User: The target is a DUF1652 domain-containing protein from Pseudomonas: MLSHLELRHLFESAFLPTECKCTVSSDRTISIQLINPRTRKVEVSRSAVPISGLTSSRAIANLVAELKEELRIWPIAHQDLRHNRR

The starting minibinder is: MSKEEAIEQIFEELKNVGSFFEIKVLILMKYREYDPDDEEKYRRVFRKVSEAEQKYGFLSNSEELYLIGYKLVLEIFNQ

Advisor: All structures and outcomes here are computational predictions, judged at the binding interface rather than measured.

User: Round 1 changes the binder's L to F at position 26, M to Q at position 29 and E to Q at position 33. M29 lies against target L2, T55, S56, S57 and I60, while L26 grazes target S57 and E33 grazes M1. Does predicted binding drop?

Advisor: Yes, sharply, with no reliable pose. Glutamine may be too polar for methionine's partly greasy site. The starting design remains the reference, and mutations carry forward only when they improve on it.

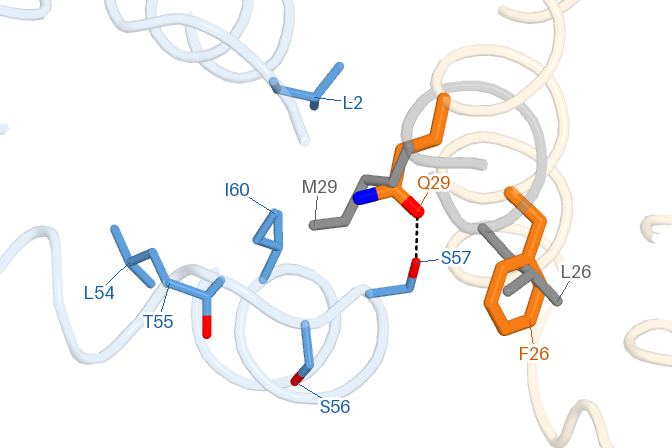
M to Q at position 29 and L to F at position 26 near target L2, S57 and I60, with old side chains gray, new ones orange and target residues blue. The close-ups each come from a single predicted structure, whose polar contacts are dashed; the text follows the consensus of the predictions, so the two can differ.

User: Round 2 makes F to Y at position 21, E to Y at position 22 and R to Q at position 32. F21 touches target L10, A14, A61 and V64. E22 and R32 form salt bridges with target R58 and E6, respectively. Help or hurt?

Advisor: Hurts badly in the prediction, leaving placement uncertain. Removing both charge pairs and bringing a hydroxyl to a nonpolar patch could each contribute.

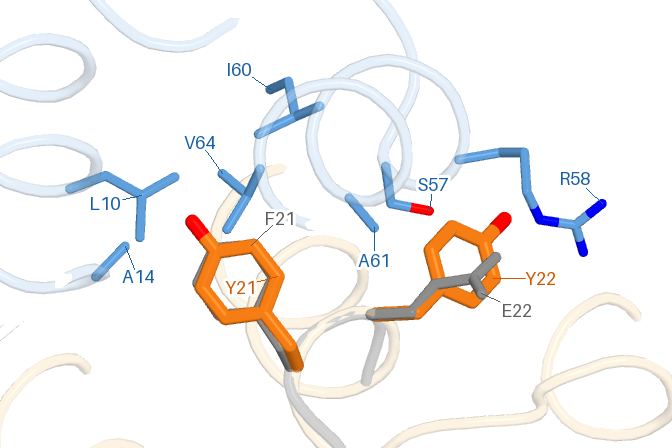
Tyrosines at binder positions 21 and 22, overlaid on the reference pose near target L10, R58 and V64.

User: Round 3 makes F to A at position 21, V to S at position 25 and Y to F at position 42. Beside F21's patch, V25 touches target L10, S57 and I60; Y42 touches target L2 and E6. What is expected?

Advisor: Likely far worse than the reference, without a dependable pose. Alanine and serine probably leave the target's hydrophobic surface poorly covered.

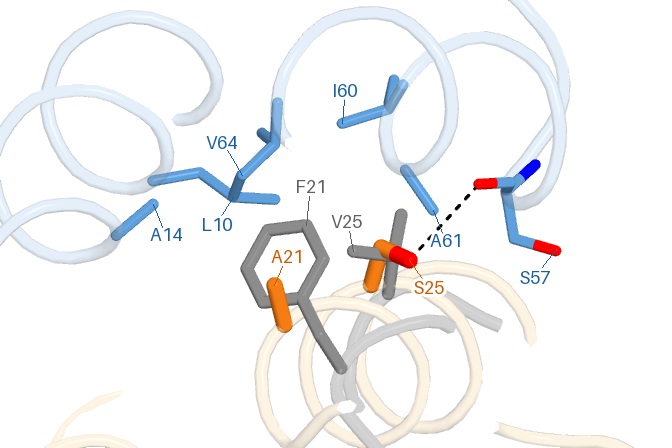
F to A at position 21 and V to S at position 25, near target L10 and I60.

User: Round 4 makes N to Q at position 16, E to R at position 22 and V to Q at position 25. N16 makes a backbone hydrogen bond to target R58, E22's partner, and V25 covers target I60. Does predicted affinity fall?

Advisor: Yes, it seems to plummet, and no convincing complex emerges. Arginine could repel target R58, and glutamine likely suits I60 poorly.

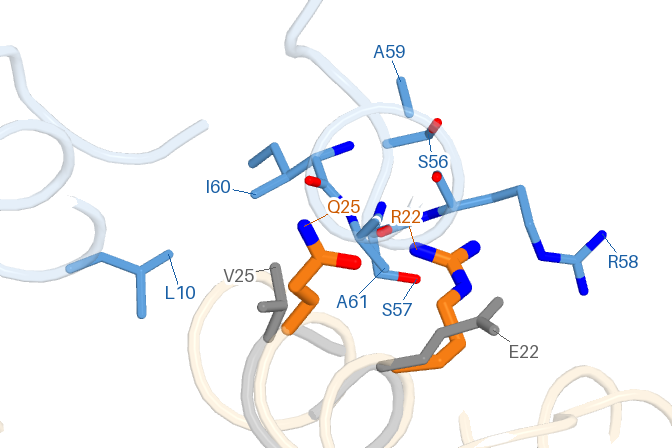
E to R at position 22 and V to Q at position 25, overlaid on the reference pose near target R58 and I60.

User: Round 5 makes E to L at position 22, L to A at position 26 and L to F at position 28. E22 pairs with target R58; the leucines only brush target S57, L2 and L10. How does the modelled interaction change?

Advisor: It is greatly diminished, with no settled pose. Leucine cannot form a salt bridge, a plausible cause.

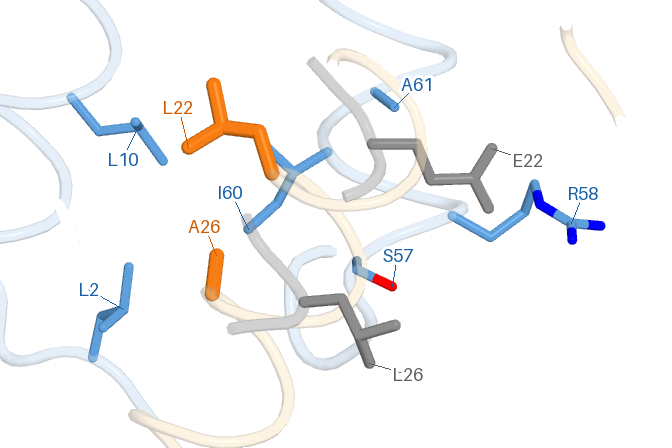
E to L at position 22 and L to A at position 26, overlaid on the reference pose near target S57 and R58.

User: Round 6 makes F to V at position 21, E to D at position 22 and F to W at position 46. F21 covers target A61 and V64, E22 reaches R58, and F46 meets target H9 and L10. Does predicted binding drop?

Advisor: Yes, steeply, and the pose is unreliable. Aspartate keeps the charge but may fall short, valine covers less, and tryptophan may crowd its site.

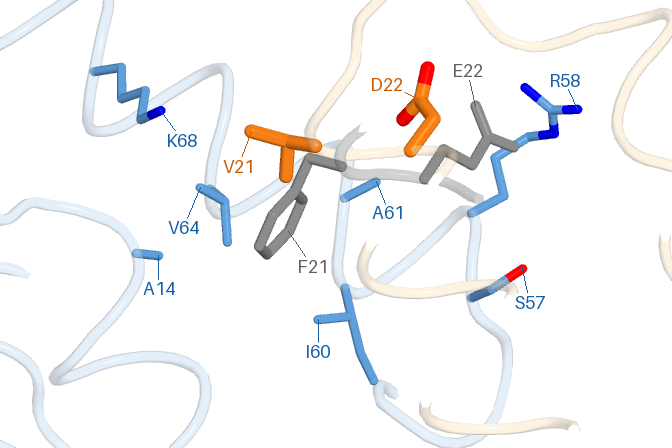
F to V at position 21 and E to D at position 22, near target R58 and V64.

User: Round 7 makes F to M at position 21, L to F at position 26 and L to N at position 28. F21 fills the target's nonpolar patch, and both leucines are peripheral. Help or hurt?

Advisor: Hurts greatly in the model, which finds no trustworthy placement. Flexible methionine may not replace a flat ring, and asparagine could destabilize the binder's helix.

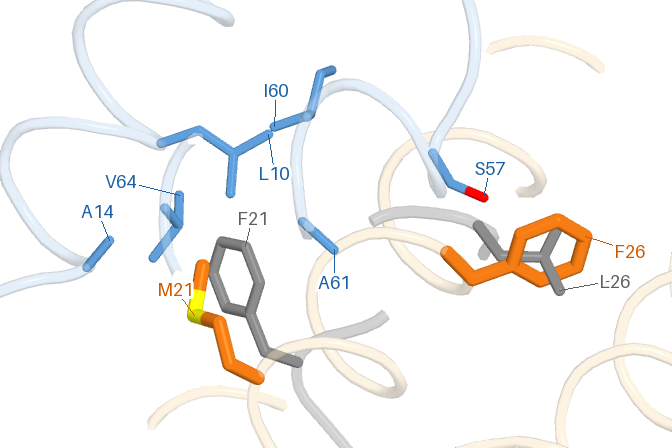
F to M at position 21 and L to F at position 26, near target L10, S57 and V64.

User: Round 8 makes L to I at position 26, M to I at position 29 and R to L at position 32. L26 skims target S57, M29 spans target L2 to I60, and R32 pairs with target E6. What is expected?

Advisor: Likely severely impaired, with no clear docking. One charge pair disappears, and branched isoleucine may lack methionine's reach.

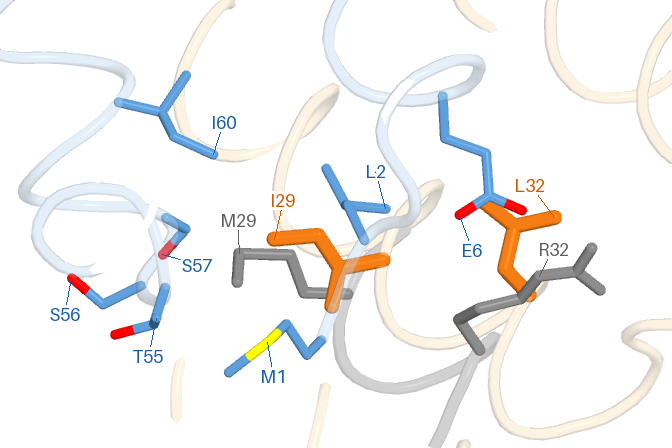
M to I at position 29 and R to L at position 32, near target L2, E6 and I60.

User: Round 9 makes V to L at position 25, Y to F at position 42 and F to L at position 46. These residues touch target I60, L2 and H9, respectively, among others. Does predicted affinity fall?

Advisor: Yes, considerably. Binder L25 adds target A61, but F42 loses target L2 and L46 has no stable contact. Binder K24 gains target L10 and S13, while F21 loses A61, and N16's bond and E22's packing with target R58 disappear. The binder seems to shift, so one extra contact need not mean a better fit.

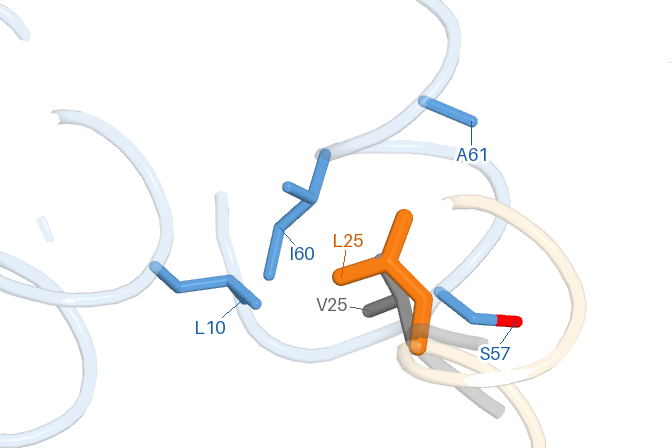
V to L at position 25, near target L10, I60 and A61.

User: Round 10 makes V to I at position 25, M to Q at position 29 and Y to S at position 42. V25 and M29 share target I60, and Y42 rests on target L2 and E6. How does the modelled interaction change?

Advisor: It weakens greatly, and the pose is uncertain. Glutamine and serine probably remove nonpolar cover from target L2.

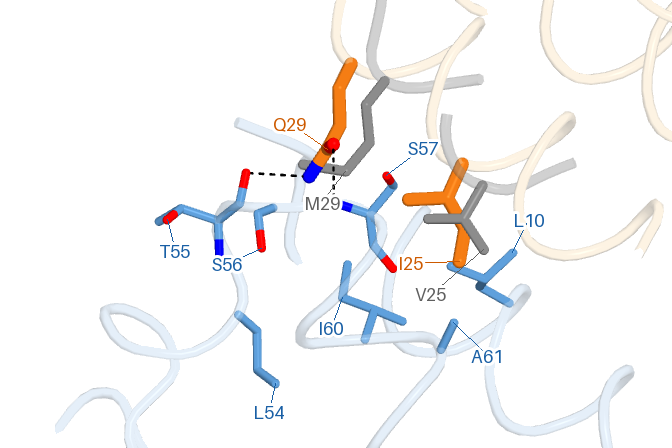
V to I at position 25 and M to Q at position 29, near target S57 and I60.

User: Round 11 makes G to R at position 18, R to K at position 32 and V to A at position 45. R32 touches target L2 and pairs with E6; the others have no stable contact. Does predicted binding drop?

Advisor: No, it climbs, and this becomes the reference. Binder K32 keeps the salt bridge and packing, while A45 makes no contact. In a binder loop, R18 lies against target R58. Arginines can stack despite their like charges, which may help, but no mutation is isolated.

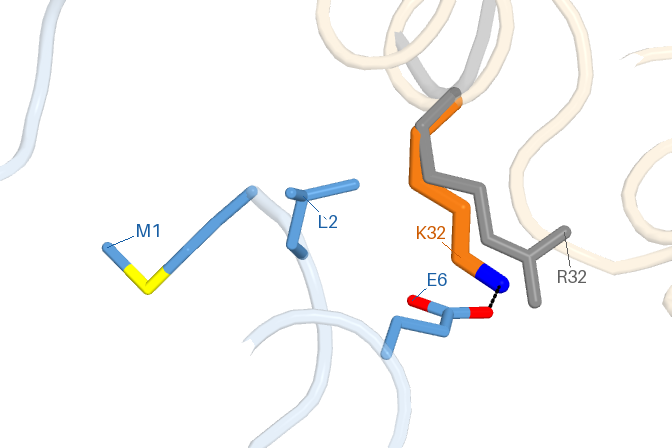
R to K at position 32, near target L2 and E6.

User: Round 12 makes R to Q at position 18, V to A at position 25 and L to H at position 26. R18 touches target R58, V25 touches L10, S57 and I60, and L26 grazes S57. Help or hurt?

Advisor: Hurts heavily, as predicted. Binder H26 hydrogen-bonds to target S57 and F21 gains I60, but A25 keeps only S57, Q18 loses contact and E22 packs less on target R58. The lost packing apparently outweighs the new bond.

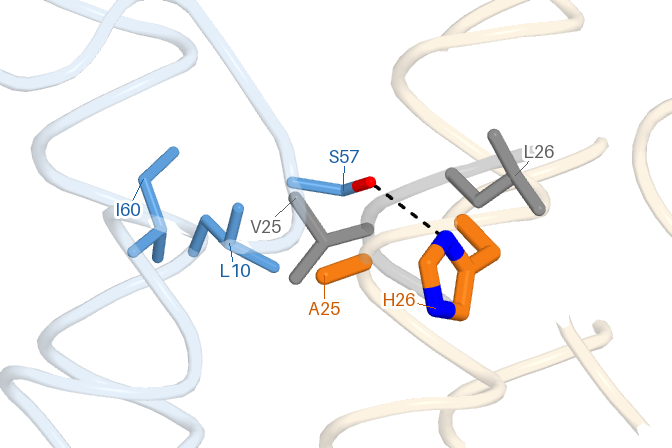
V to A at position 25 and L to H at position 26, near target S57 and I60.

User: Round 13 makes K to Y at position 24, V to L at position 25 and K to M at position 32. In the reference, K24 touches target L10 and hydrogen-bonds to S13, V25 covers I60, and K32 pairs with E6. What is expected?

Advisor: Likely much worse, with no credible pose. Methionine lacks the charge, and the bulkier pair may crowd target L10.

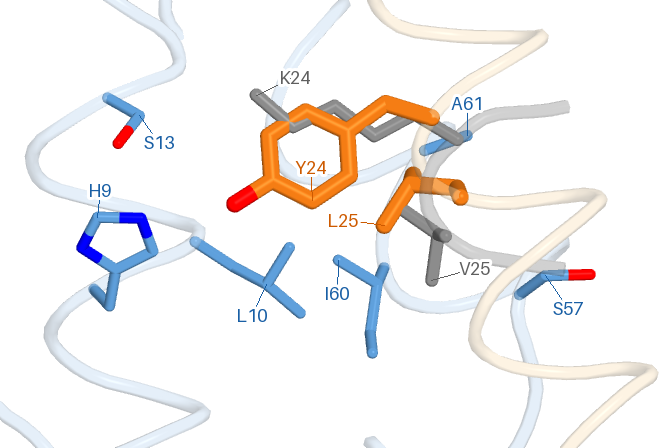
K to Y at position 24 and V to L at position 25, near target L10 and S13.

User: Round 14 makes V to I at position 17, R to I at position 18 and K to I at position 32. V17 grazes target R58, R18 lies against it, and K32 pairs with target E6. Does predicted affinity fall?

Advisor: Yes, markedly. Binder I17 and I18 make no stable contact, I32 only skims target L2 and E6, and Y42 loses L2. Short, uncharged isoleucine seems a poor substitute for long, basic side chains.

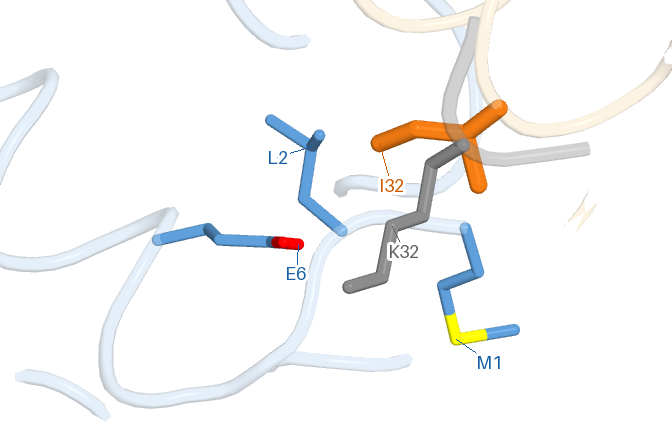
K to I at position 32, near target L2 and E6.

User: Round 15 makes R to Y at position 18, V to I at position 25 and M to E at position 29. R18 meets target R58, while V25 and M29 lie around target S57. How does the modelled interaction change?

Advisor: It is much diminished, with placement unresolved. Burying glutamate's charge near target L2 is probably costly.

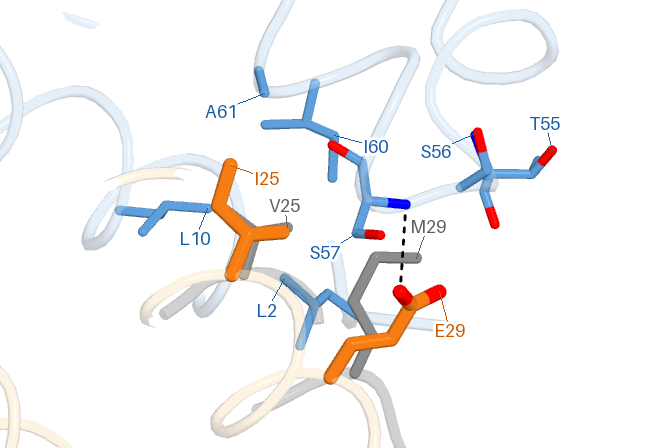
V to I at position 25 and M to E at position 29, near target L2 and I60.

User: Round 16 makes V to I at position 17, E to D at position 22 and K to D at position 32. V17 brushes target R58, and E22 and K32 hold the salt bridges. Does predicted binding drop?

Advisor: Yes, drastically, without a reliable pose. Binder D32 likely repels target E6, and D22 may again be too short.

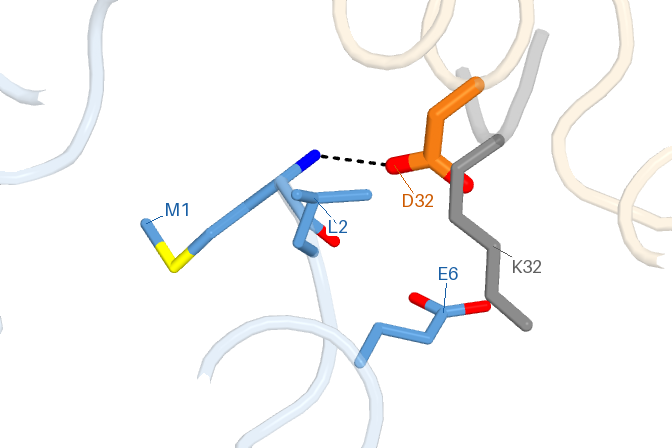
K to D at position 32, near target L2 and E6.

User: Round 17 makes N to D at position 16, F to L at position 21 and E to M at position 22. N16 and E22 engage target R58, and F21 covers target A61 and V64. Help or hurt?

Advisor: The prediction is much worse, with no dependable complex. Losing the ring and the salt bridge could both matter.

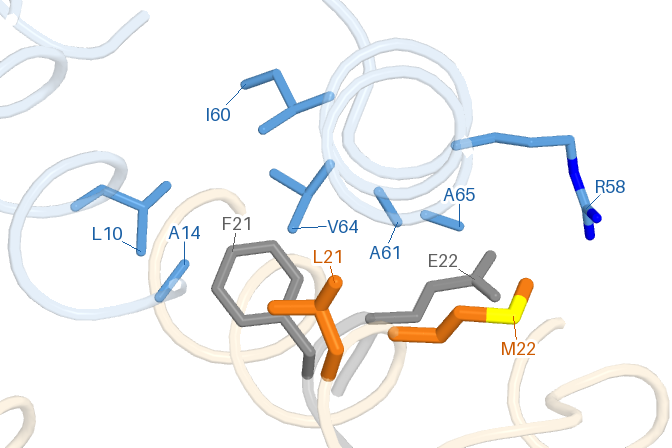
F to L at position 21 and E to M at position 22, near target R58 and V64.

User: Round 18 makes S to N at position 19, K to M at position 24 and E to Y at position 53. K24 touches target L10 and bonds to S13; the others have no stable contact. What is expected?

Advisor: Likely improved, and all three carry forward. Binder M24 keeps L10 but loses the S13 bond, and N19 makes no contact. Y53, on the third helix, rests on target A14 and hydrogen-bonds to its backbone and to K68. This wider interface plausibly helps, though methionine may also suit L10 better.

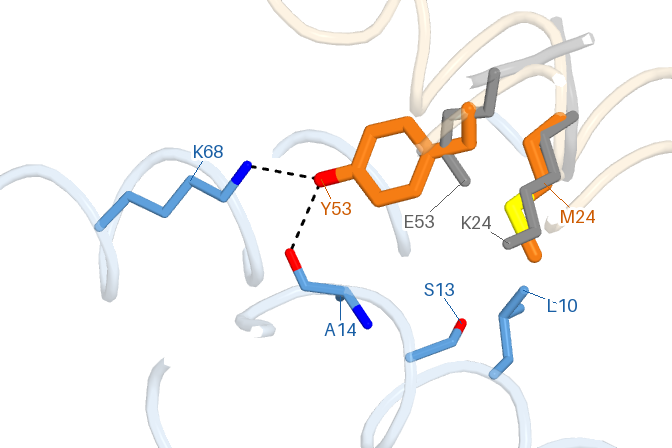
K to M at position 24 and E to Y at position 53, near target L10, A14 and K68.

User: Round 19 makes V to L at position 17, E to Q at position 22 and Y to F at position 53. V17 grazes target R58, E22 pairs with it, and Y53 bonds to target A14 and K68. Does predicted affinity fall?

Advisor: Yes, steeply, and the pose is uncertain. Tyrosine's hydroxyl and glutamate's charge vanish together, so either could be responsible. The reference stays.

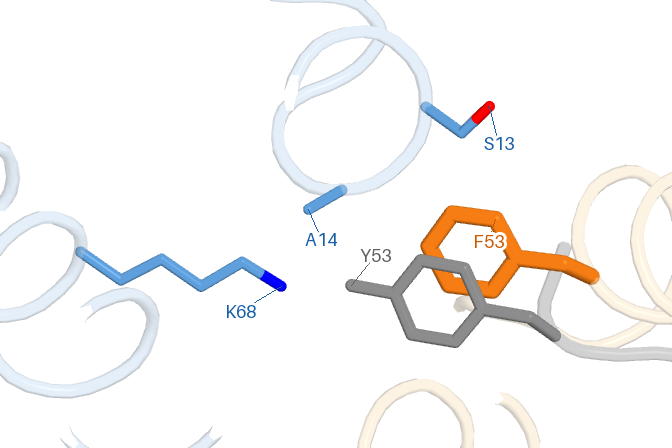
Y to F at position 53, near target A14 and K68.

User: Which design is best overall, and what does this target want?

Advisor: The round 18 design, which includes round 11's mutations, has a confidently modelled interface and is predicted to bind far better than the start: MSKEEAIEQIFEELKNVRNFFEIMVLILMKYKEYDPDDEEKYRRAFRKVSEAYQKYGFLSNSEELYLIGYKLVLEIFNQ

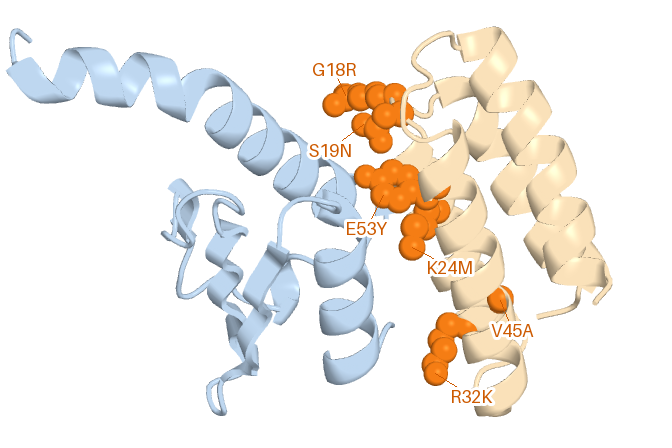
The final complex, with the target pale blue, the binder pale orange and changed side chains as orange spheres.

The predictions favor a nonpolar center on the binder's second helix: aromatic F21 against target L10, A14, A61 and V64, compact V25 against L10 and I60, and flexible M29 against L2 and T55 to S57. Binder M24, Y42 and F46 extend the cover over target L2, H9 and L10.

Around it, they favor glutamate at binder position 22 for target R58, lysine or arginine at 32 for target E6, and tyrosine at 53 for target A14 and K68. Binder N16 and R18 also engage target R58, and R18 finally bonds to target N62.

Mutations always come in threes, so individual roles remain inferences. Still, the predictions argue against resizing the central side chains, making them polar, or shortening, neutralizing or reversing the salt-bridge partners. Both gains preserve those features and add contacts at the rim.